Design review of a nanobody against Prp3

The target is U4/U6 small nuclear ribonucleoprotein Prp3, represented by this sequence: MPVFLTKKERKKLRRQSRREAWKEEQEKVRLGLEAPPEPKLRISNLMRALGTEAVQDPTAIEAKVREQIAKRQKTHQDANKARALTKEQKREKCFANKARALTKEQKREKIDRKIREDTSMGVHVAVYRVKDLFECASAKFKVEVNAKQLHMTGCVLLHRGCCLVVVEGGPKQHDKYKRLMLHRIKWEEDMVKDAEGVEVPNACHLVWEGVTKHRAFGEIKFKVMPTEKQAREHFQKHGVEHYWDLAYSGAVLGTAVDQP

The starting binder is a 121-residue nanobody: QVQLVESGGGLVQAGGSLRLSCAASGFTYNNYIMYWYRQAPGKEREWVAAIVAIVGFTRYADSVKGRFTISRDNAKNTVYLQMNSLKPEDTAVYYCNVVIPPIGQEPLDYWGQGTQVTVSA

Predicted structure:
């Protein structure tokens, strides 16, 4: 017999519990029983904090964000062959450091092998159209970090009125990323301006999903394309201009493509 | 199974007009994109025009805007390229290309054999 709390009810209960704990901590600080805690890293200030030392007291949520950042840095270092330096700088005098380094390399190889196995029957691709991704720092962070944590390749193209998120990977990674893009991110809670300056809710649409033989892109990077011509040429250079043509037709025509 | 048959090419004087046709068969999808490309001797193949079939959304390369019009006849599953005010630099082999992106499958990408367009001075 399942005991059901909805996702909203669990979230509400956790917020109440945190609010009560926060009130208790503030009272201790007010009474001089504890020193004020240093500011915690939040998702909203993470992009600014990357250039400063703002992280002080990780919680479970902040530990997840820090882990995501570390995975992104590790993926970048793999592409730049930093591992040759790590192998060169062996701490063979220190067993614990060498054993720890080998474990990290073994974990990376296991992840890379799993990604290769997940795409052995083809590269799954999903193309999302987002109305505005310029001014939504929280959404931008989630789009980038989750793609990198899932070891997905792709492209995030920023064009006023039609932003594209293209991700490439295995079917399991796409199941998780689709849940992020269509359900976890609440796009409609942000108001954005359309081309006429009218405030409308933000939106994300799944334009296409399917399978290809080869990845069209490398590591996820944000590309700002001020003109539609530049945006199209970017996808044409990668042999996938139809991703742009489909998405842009929907952006211009207001998603009338849902008819048969 | 998918077949693209191009027609309508030929020799025309500068300032003249031609209408190219691309008859497509062997698929039932409505959600496809039809492209026209061209390739002049000694040059790379270049994009000319696109139509997103289900909504009729059209796009053109800068070099042909205002002179060329892409259109579609849904009943015949045929895409046209109306070329007006032709110039000698429009001389090329013109190719039609269809991309069909079925949900959950590999995109289908087919090309025609091409039709020669020659514009004399």
């Amino acid at each position: 017999m399942p005991v059901f709390l909805t996702k909203k009810e669990r979230k509400k209960l956790r917020r109440q519990s945190r609010r009560e704990a926060w009130k208790e901590e503030q009272e201790k600080v007010r009474l001089g029983l504890e020193a004020p805690p240093e500011p915690k890293l939040r998702i909203s200030n993470l992009m600014r904090a990357l250039g400063t030392e703002a992280v002080q007291d990780p919680t479970a949520i902040e530990a997840k964000v820090r882990e995501q950042i570390a995975k992104r840095q590790k993926t970048h270092q793999d592409a730049n062959k930093a591992r040759a330096l790590t192998k060169e700088q062996k701490r063979e005098k220190c067993f614990a450091n060498k054993a720890r380094a080998l474990t990290k390399e073994q974990k990376r190889e296991k992840i890379d092998r799993k990604i290769r196995e997940d795409t052995s029957m083809g590269v799954h691709v999903a193309v999302y159209r987002v109305k505005d991704l310029f001014e939504c720092a929280s959404a931008k962070f989630k789009v980038e970090v989750n793609a990198k944590q899932l070891h997905m390749t792709g492209c995030v193209l920023l064009h006023r009125g039609c932003c594209l998120v293209v991700v490439e990977g295995g079917p399991k990674q796409h199941d998780k990323y689709k849940r992020l893009m269509l359900h976890r991110i609440k796009w409609e809670e942000d108001m954005v301006k359309d081309a006429e300056g009218v405030e409308v809710p933000n939106a994300c649409h799944l334009v296409w999903e399917g399978v290809t033989k080869h990845r069209a892109f490398g590591e996820i990077k944000f590309k700002v394309m001020p003109t539609e011509k530049q945006a199209r040429e970017h996808f044409q250079k990668h042999g996938v201009e139809h991703y742009w043509d489909l998405a842009y037709s929907g952006a211009v025509l207001g998603t009338a493509v849902d008819q048969p | 199974q998918v077949q693209l048959v191009e027609s309508g090419g030929g020799l025309v004087q500068a300032g003249g007009s031609l209408r190219l046709s691309c008859a497509a068969s062997g698929f039932t999808y409505n959600n496809y994109i039809m492209y026209w490309y061209r390739q002049a001797p000694g040059k790379e193949r270049e994009w000319v025009a696109a139509i997103v079939a289900i909504v009729g959304f059209t796009r053109y390369a800068d070099s042909v805007k205002g002179r060329f019009t892409i259109s579609r006849d849904n009943a015949k599953n045929t895409v046209y390229l109306q070329m007006n005010s032709l110039k000698p630099e429009d001389t090329a082999v013109y190719y039609c290309n269809v991309v069909i992106p079925p949900i959950g499958q590999e995109p289908l990408d087919y090309w025609g054999q091409g039709t020669q367009v020659t514009v004399s001075a």

The site has a helical part, running from target E228 to about V257, and a strand, target W208 to T212, followed by K213. In the starting design, the binder's CDR1, CDR2 and framework face the helical part, while CDR3 lies along the strand and makes backbone hydrogen bonds to it. Residues are numbered sequentially along each chain, not by an antibody scheme. All structures and binding outcomes here are computed rather than measured.

The first candidate changes V to N at position 55, in CDR2, where the valine rests against target L253 and V257. Compared with the starting design, predicted binding is better, and this becomes the baseline, the best design so far and the one on which further mutations are made. N55 hydrogen-bonds to the backbone of target S249 and touches A251, while binder F57 loses contact with target V252. A well-placed polar bond may be worth more here than the hydrophobic contacts it replaces.

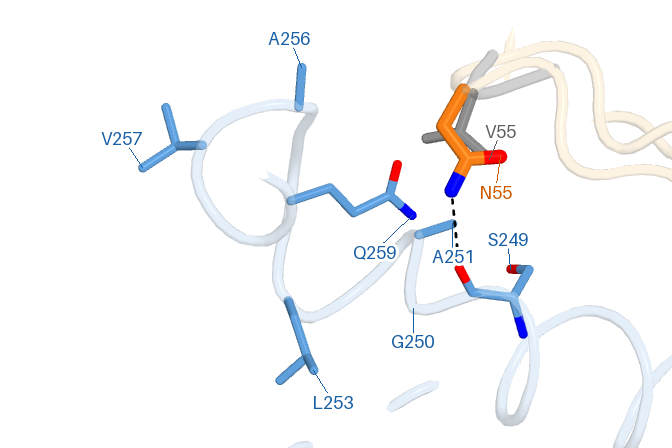
V to N at position 55 near target S249, A251, L253 and V257, with the old side chain gray, the new one orange and target residues blue. Here and below, any dashes link polar atoms that lie close in one sampled model; a bond that most other predictions lack is treated as absent in the text.

The next candidate changes Y to F at position 35, in CDR1, where the tyrosine hydrogen-bonds to target D245. The variant is predicted to be strongly affinity-lowering and is set aside. The complex cannot be placed with confidence, so there are no new contacts to interpret. Since only the hydroxyl is removed, its bond to D245 is probably an important anchor.

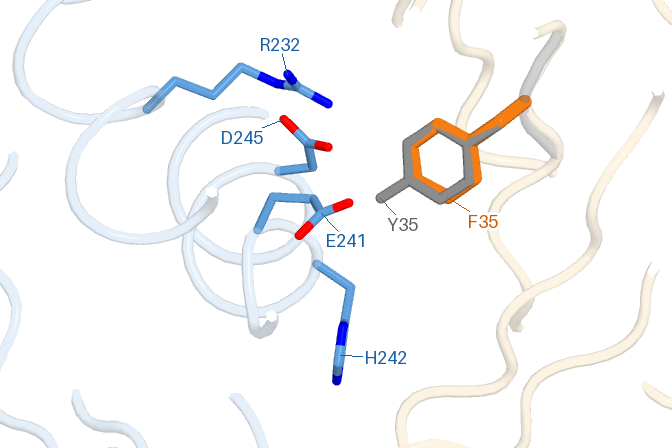
Y to F at position 35, laid onto the earlier design's pose, with target R232, E241, H242 and D245.

In CDR3, a candidate changes E to W at position 106. The glutamate pairs its backbone with that of target V211 and lies against K213. With this mutation, affinity is expected to decrease, so the baseline stands. The tryptophan spreads across target V211, T212 and K213, but the backbone bond disappears and the binder shifts. Its bulk may pull the loop out of alignment with the strand.

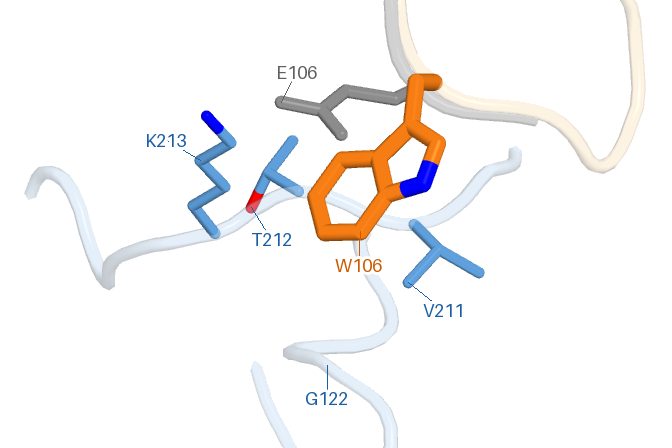
E to W at position 106, with target V211, T212 and K213.

Another candidate changes E to P at position 106, starting from the same contacts with target V211 and K213. Swapping in proline is predicted to make a weaker binder, and the glutamate stays. The proline touches V211 without hydrogen-bonding to it, and binder P102 loses its bond to target W208. Binder Y35, N55 and F57 gain contacts with target H242, A256 and Q259, respectively, apparently without making up the difference. Both replacements at 106 disturb backbone bonding and remove a negative charge near K213, and either effect could contribute.

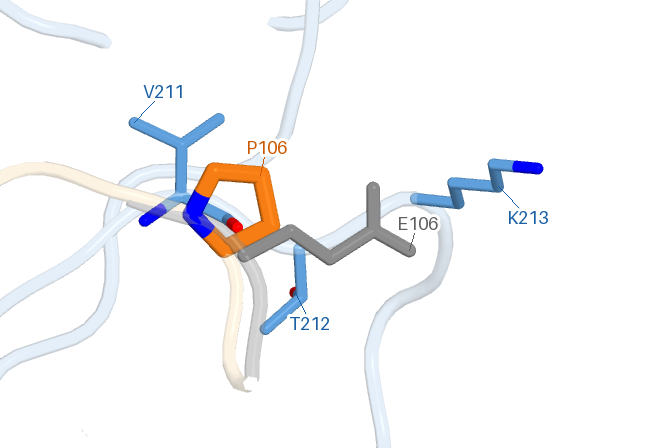
E to P at position 106, with target V211, T212 and K213.

In CDR2, the next mutation is F to L at position 57, where the ring sits against target Y248 and S249. Against the baseline, modelled binding is far worse, and the mutation is dropped. Leucine still meets S249 but no longer reaches Y248, which suggests that contact between the two aromatic residues matters.

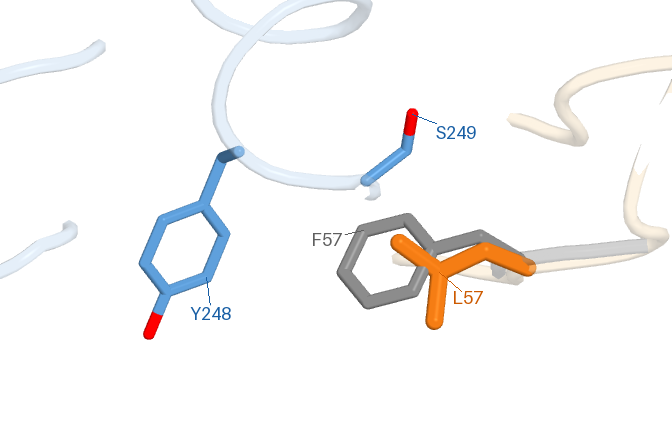
F to L at position 57, with target Y248 and S249.

Also in CDR2, a candidate changes V to L at position 52, where the valine touches target S249. The prediction marks this variant as affinity-lowering, so the valine is retained. Leucine adds contact with target L246, but binder N55 loses its bond to the S249 backbone. The longer side chain may nudge the loop away from its preferred position on the helix.

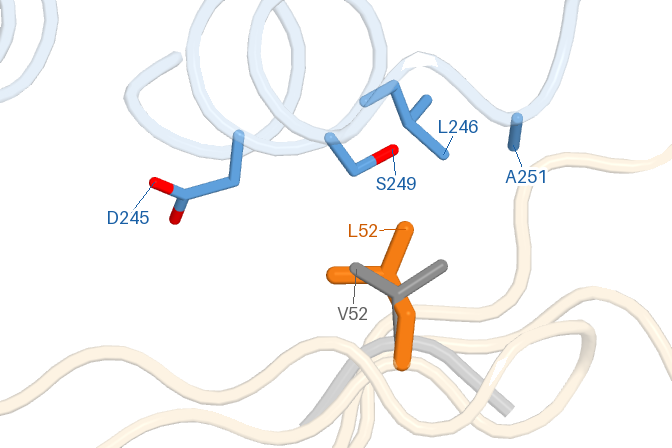
V to L at position 52, with target D245, L246, S249 and A251.

The next candidate changes F to Y at position 57, adding a hydroxyl to the ring that meets target Y248 and S249. With this change, affinity is expected to stay about level, and the baseline keeps phenylalanine. Tyrosine preserves both contacts. Read alongside the leucine result, this suggests that the ring does the work and the hydroxyl is merely tolerated.

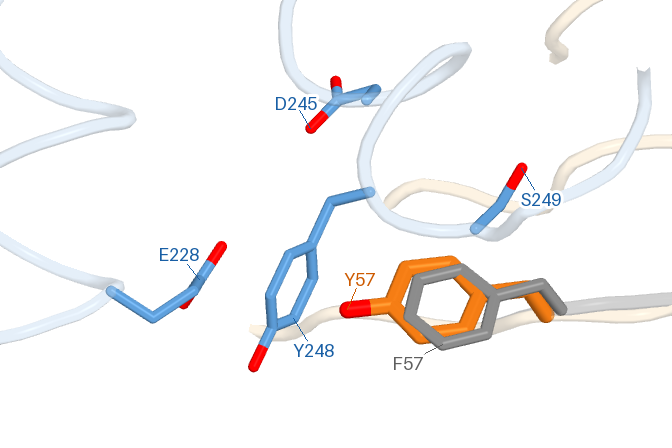
F to Y at position 57, with target E228, D245, Y248 and S249.

In CDR1, a candidate changes I to V at position 33, where the isoleucine contacts target H242 and L246. Putting in valine is predicted to make a stronger binder, and it joins N55 in the baseline. V33 keeps the L246 contact and gives up H242. The contacts alone do not explain the gain, though a smaller side chain might ease crowding.

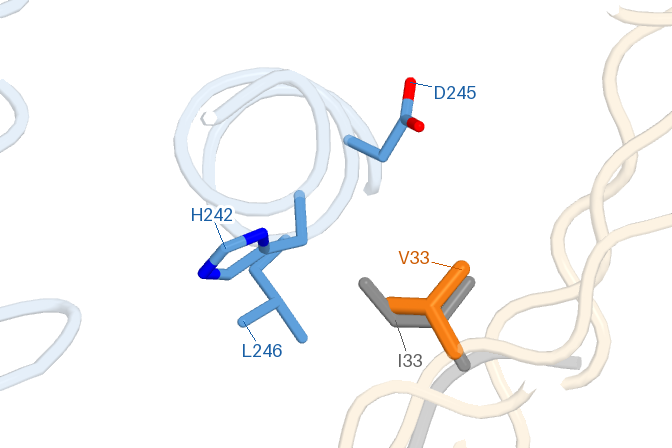
I to V at position 33, with target H242, D245 and L246.

The next mutation is Y to N at position 35. In this baseline the tyrosine lies against target E241, H242 and D245, and hydrogen-bonds to D245 and the H242 backbone. Predicted binding is far worse than the baseline's, so the tyrosine stays. Asparagine makes no stable contact with the target, and the binder shifts. Binder P101 and P102 lose their bonds to target W208, and binder N55 trades the backbone of target S249 for its side chain. Binder V33 and V52 pick up target H242 and D245, respectively. Asparagine is polar, but probably too short to reach the tyrosine's partners.

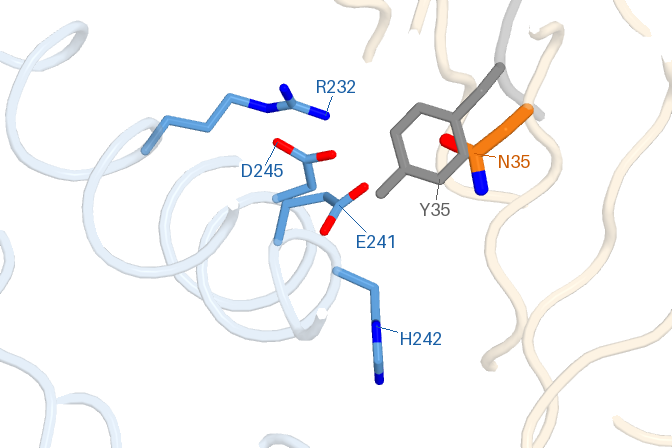
Y to N at position 35, with target R232, E241, H242 and D245.

In CDR3, a candidate changes P to T at position 107, where the proline rests on target W208 and T212. This variant is computed to be affinity-lowering and is not carried forward. Threonine loses both contacts and forms a backbone bond to target V211, while binder E106 loses its own. Binder I103 also gains contact with target L253. The likely cost is the proline's fit and rigidity, since the new hydrogen bond only replaces an old one.

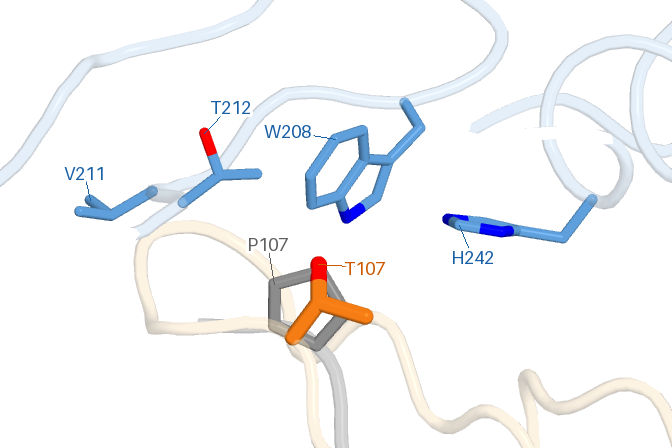
P to T at position 107, with target W208, V211, T212 and H242.

The next candidate applies Y to F at position 35 to the baseline carrying V33 and N55. Here the tyrosine touches target E241, H242 and D245 and hydrogen-bonds to the latter two. With this mutation, affinity is expected to fall sharply, and the baseline is unchanged. The ring still meets E241 and H242, but both bonds are gone and the pose moves. Binder N55, P101 and Q105 also lose their bonds to target S249, W208 and V211, respectively. The hydroxyl appears to help position the whole binder.

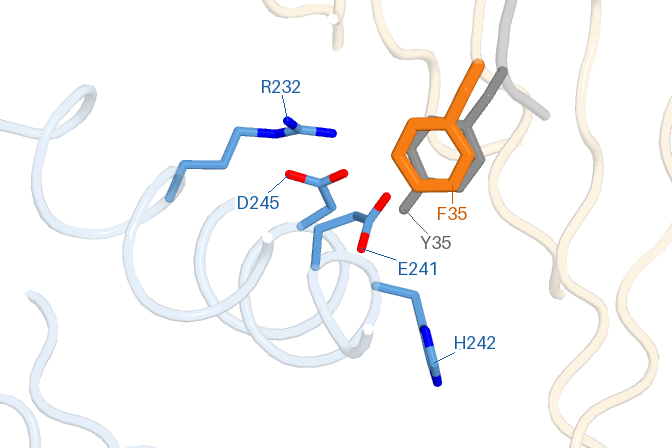
Y to F at position 35, with target R232, E241, H242 and D245.

In CDR3, another candidate changes P to L at position 101. The proline touches target W208 and L246, and its backbone hydrogen-bonds to W208. Swapping in leucine is predicted to strengthen binding, and it enters the baseline. L101 keeps both interactions with W208 and meets target H242 in place of L246. As the pose shifts, binder N55 adds a bond to the side chain of target S249, binder I103 reaches target L253, and binder V33 leaves L246. The gain may come from a better fit between W208 and H242, from the wider adjustment, or from both.

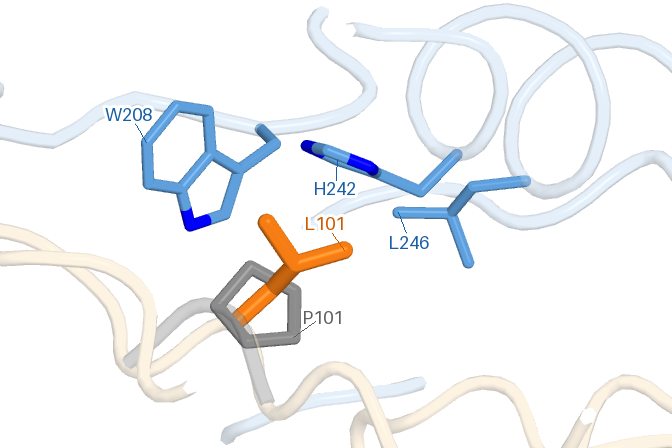
P to L at position 101, with target W208, H242 and L246.

The next mutation is L to F at position 101, where the leucine contacts target W208 and H242 and bonds to W208 through its backbone. Relative to the baseline, modelled binding is worse, so the leucine remains. Phenylalanine additionally reaches target Y243 and L246 but loses the backbone bond. Binder N55 loses its bond to the side chain of target S249, and contact with target T212 passes from binder P107 to E106. The ring may be too large to fit while preserving those hydrogen bonds.

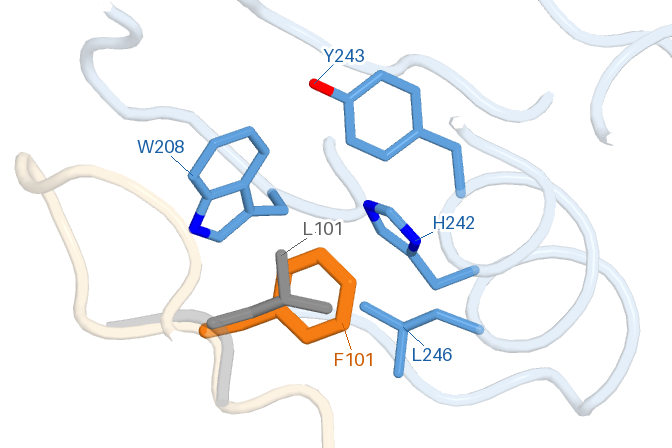
L to F at position 101, with target W208, H242, Y243 and L246.

Further along CDR3, a candidate changes Q to F at position 105, where the glutamine's backbone pairs with that of target V211. The variant is predicted to be roughly affinity-preserving, and the baseline keeps glutamine. Phenylalanine makes the same bond, which suggests that this position contributes mainly through its backbone.

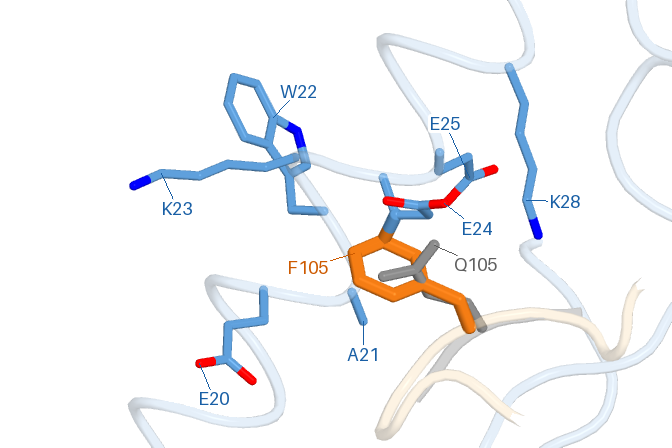
Q to F at position 105, with the old binder laid onto the new pose and target E20 to E25 and K28 drawn.

The best design overall combines I to V at position 33, V to N at position 55 and P to L at position 101. It is predicted to bind far better than the starting design, and its interface is modelled with confidence.

Its sequence is: QVQLVESGGGLVQAGGSLRLSCAASGFTYNNYVMYWYRQAPGKEREWVAAIVAINGFTRYADSVKGRFTISRDNAKNTVYLQMNSLKPEDTAVYYCNVVILPIGQEPLDYWGQGTQVTVSA

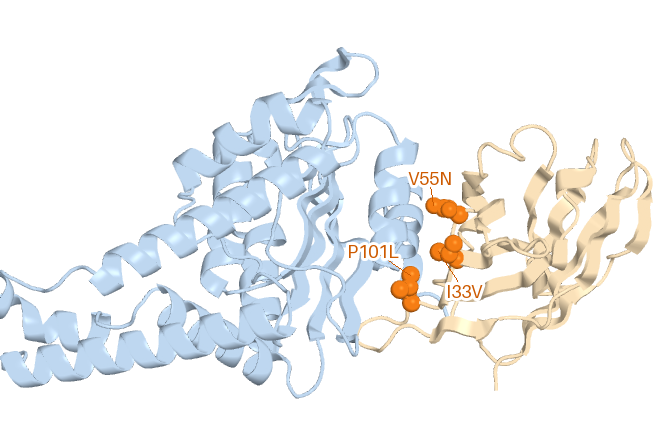
The whole final complex, with the target pale blue, the binder pale orange and the side chains that differ from the start as orange spheres.

On the helical part of this target, the predictions favor two aromatic anchors. Binder position 35 calls for tyrosine, with the reach and hydroxyl to bond to target D245, and position 57 for phenylalanine or tyrosine against target Y248. Around them, compact valines are preferred at binder positions 33 and 52, and asparagine at 55 to bond to target S249. In the framework, binder R59 and D62 form salt bridges with target E228 and K229, binder Y37 bonds to target E241, and binder W47 rests on target R232, though no candidate tests these.

Along the strand, the predictions favor a CDR3 whose backbone stays bonded to target W208, E209 and V211. The preferred binder side chains are a medium-sized hydrophobic leucine at 101, glutamate at 106 beside target K213, and proline at 107, while 105 accepts glutamine or phenylalanine. The changes to avoid are removing the hydroxyl at 35 or the ring at 57, putting proline at 106, and adding bulk at 52, at 106 or beyond leucine at 101. Those larger side chains touch more of the target, yet each comes with lost hydrogen bonding and weaker predicted binding.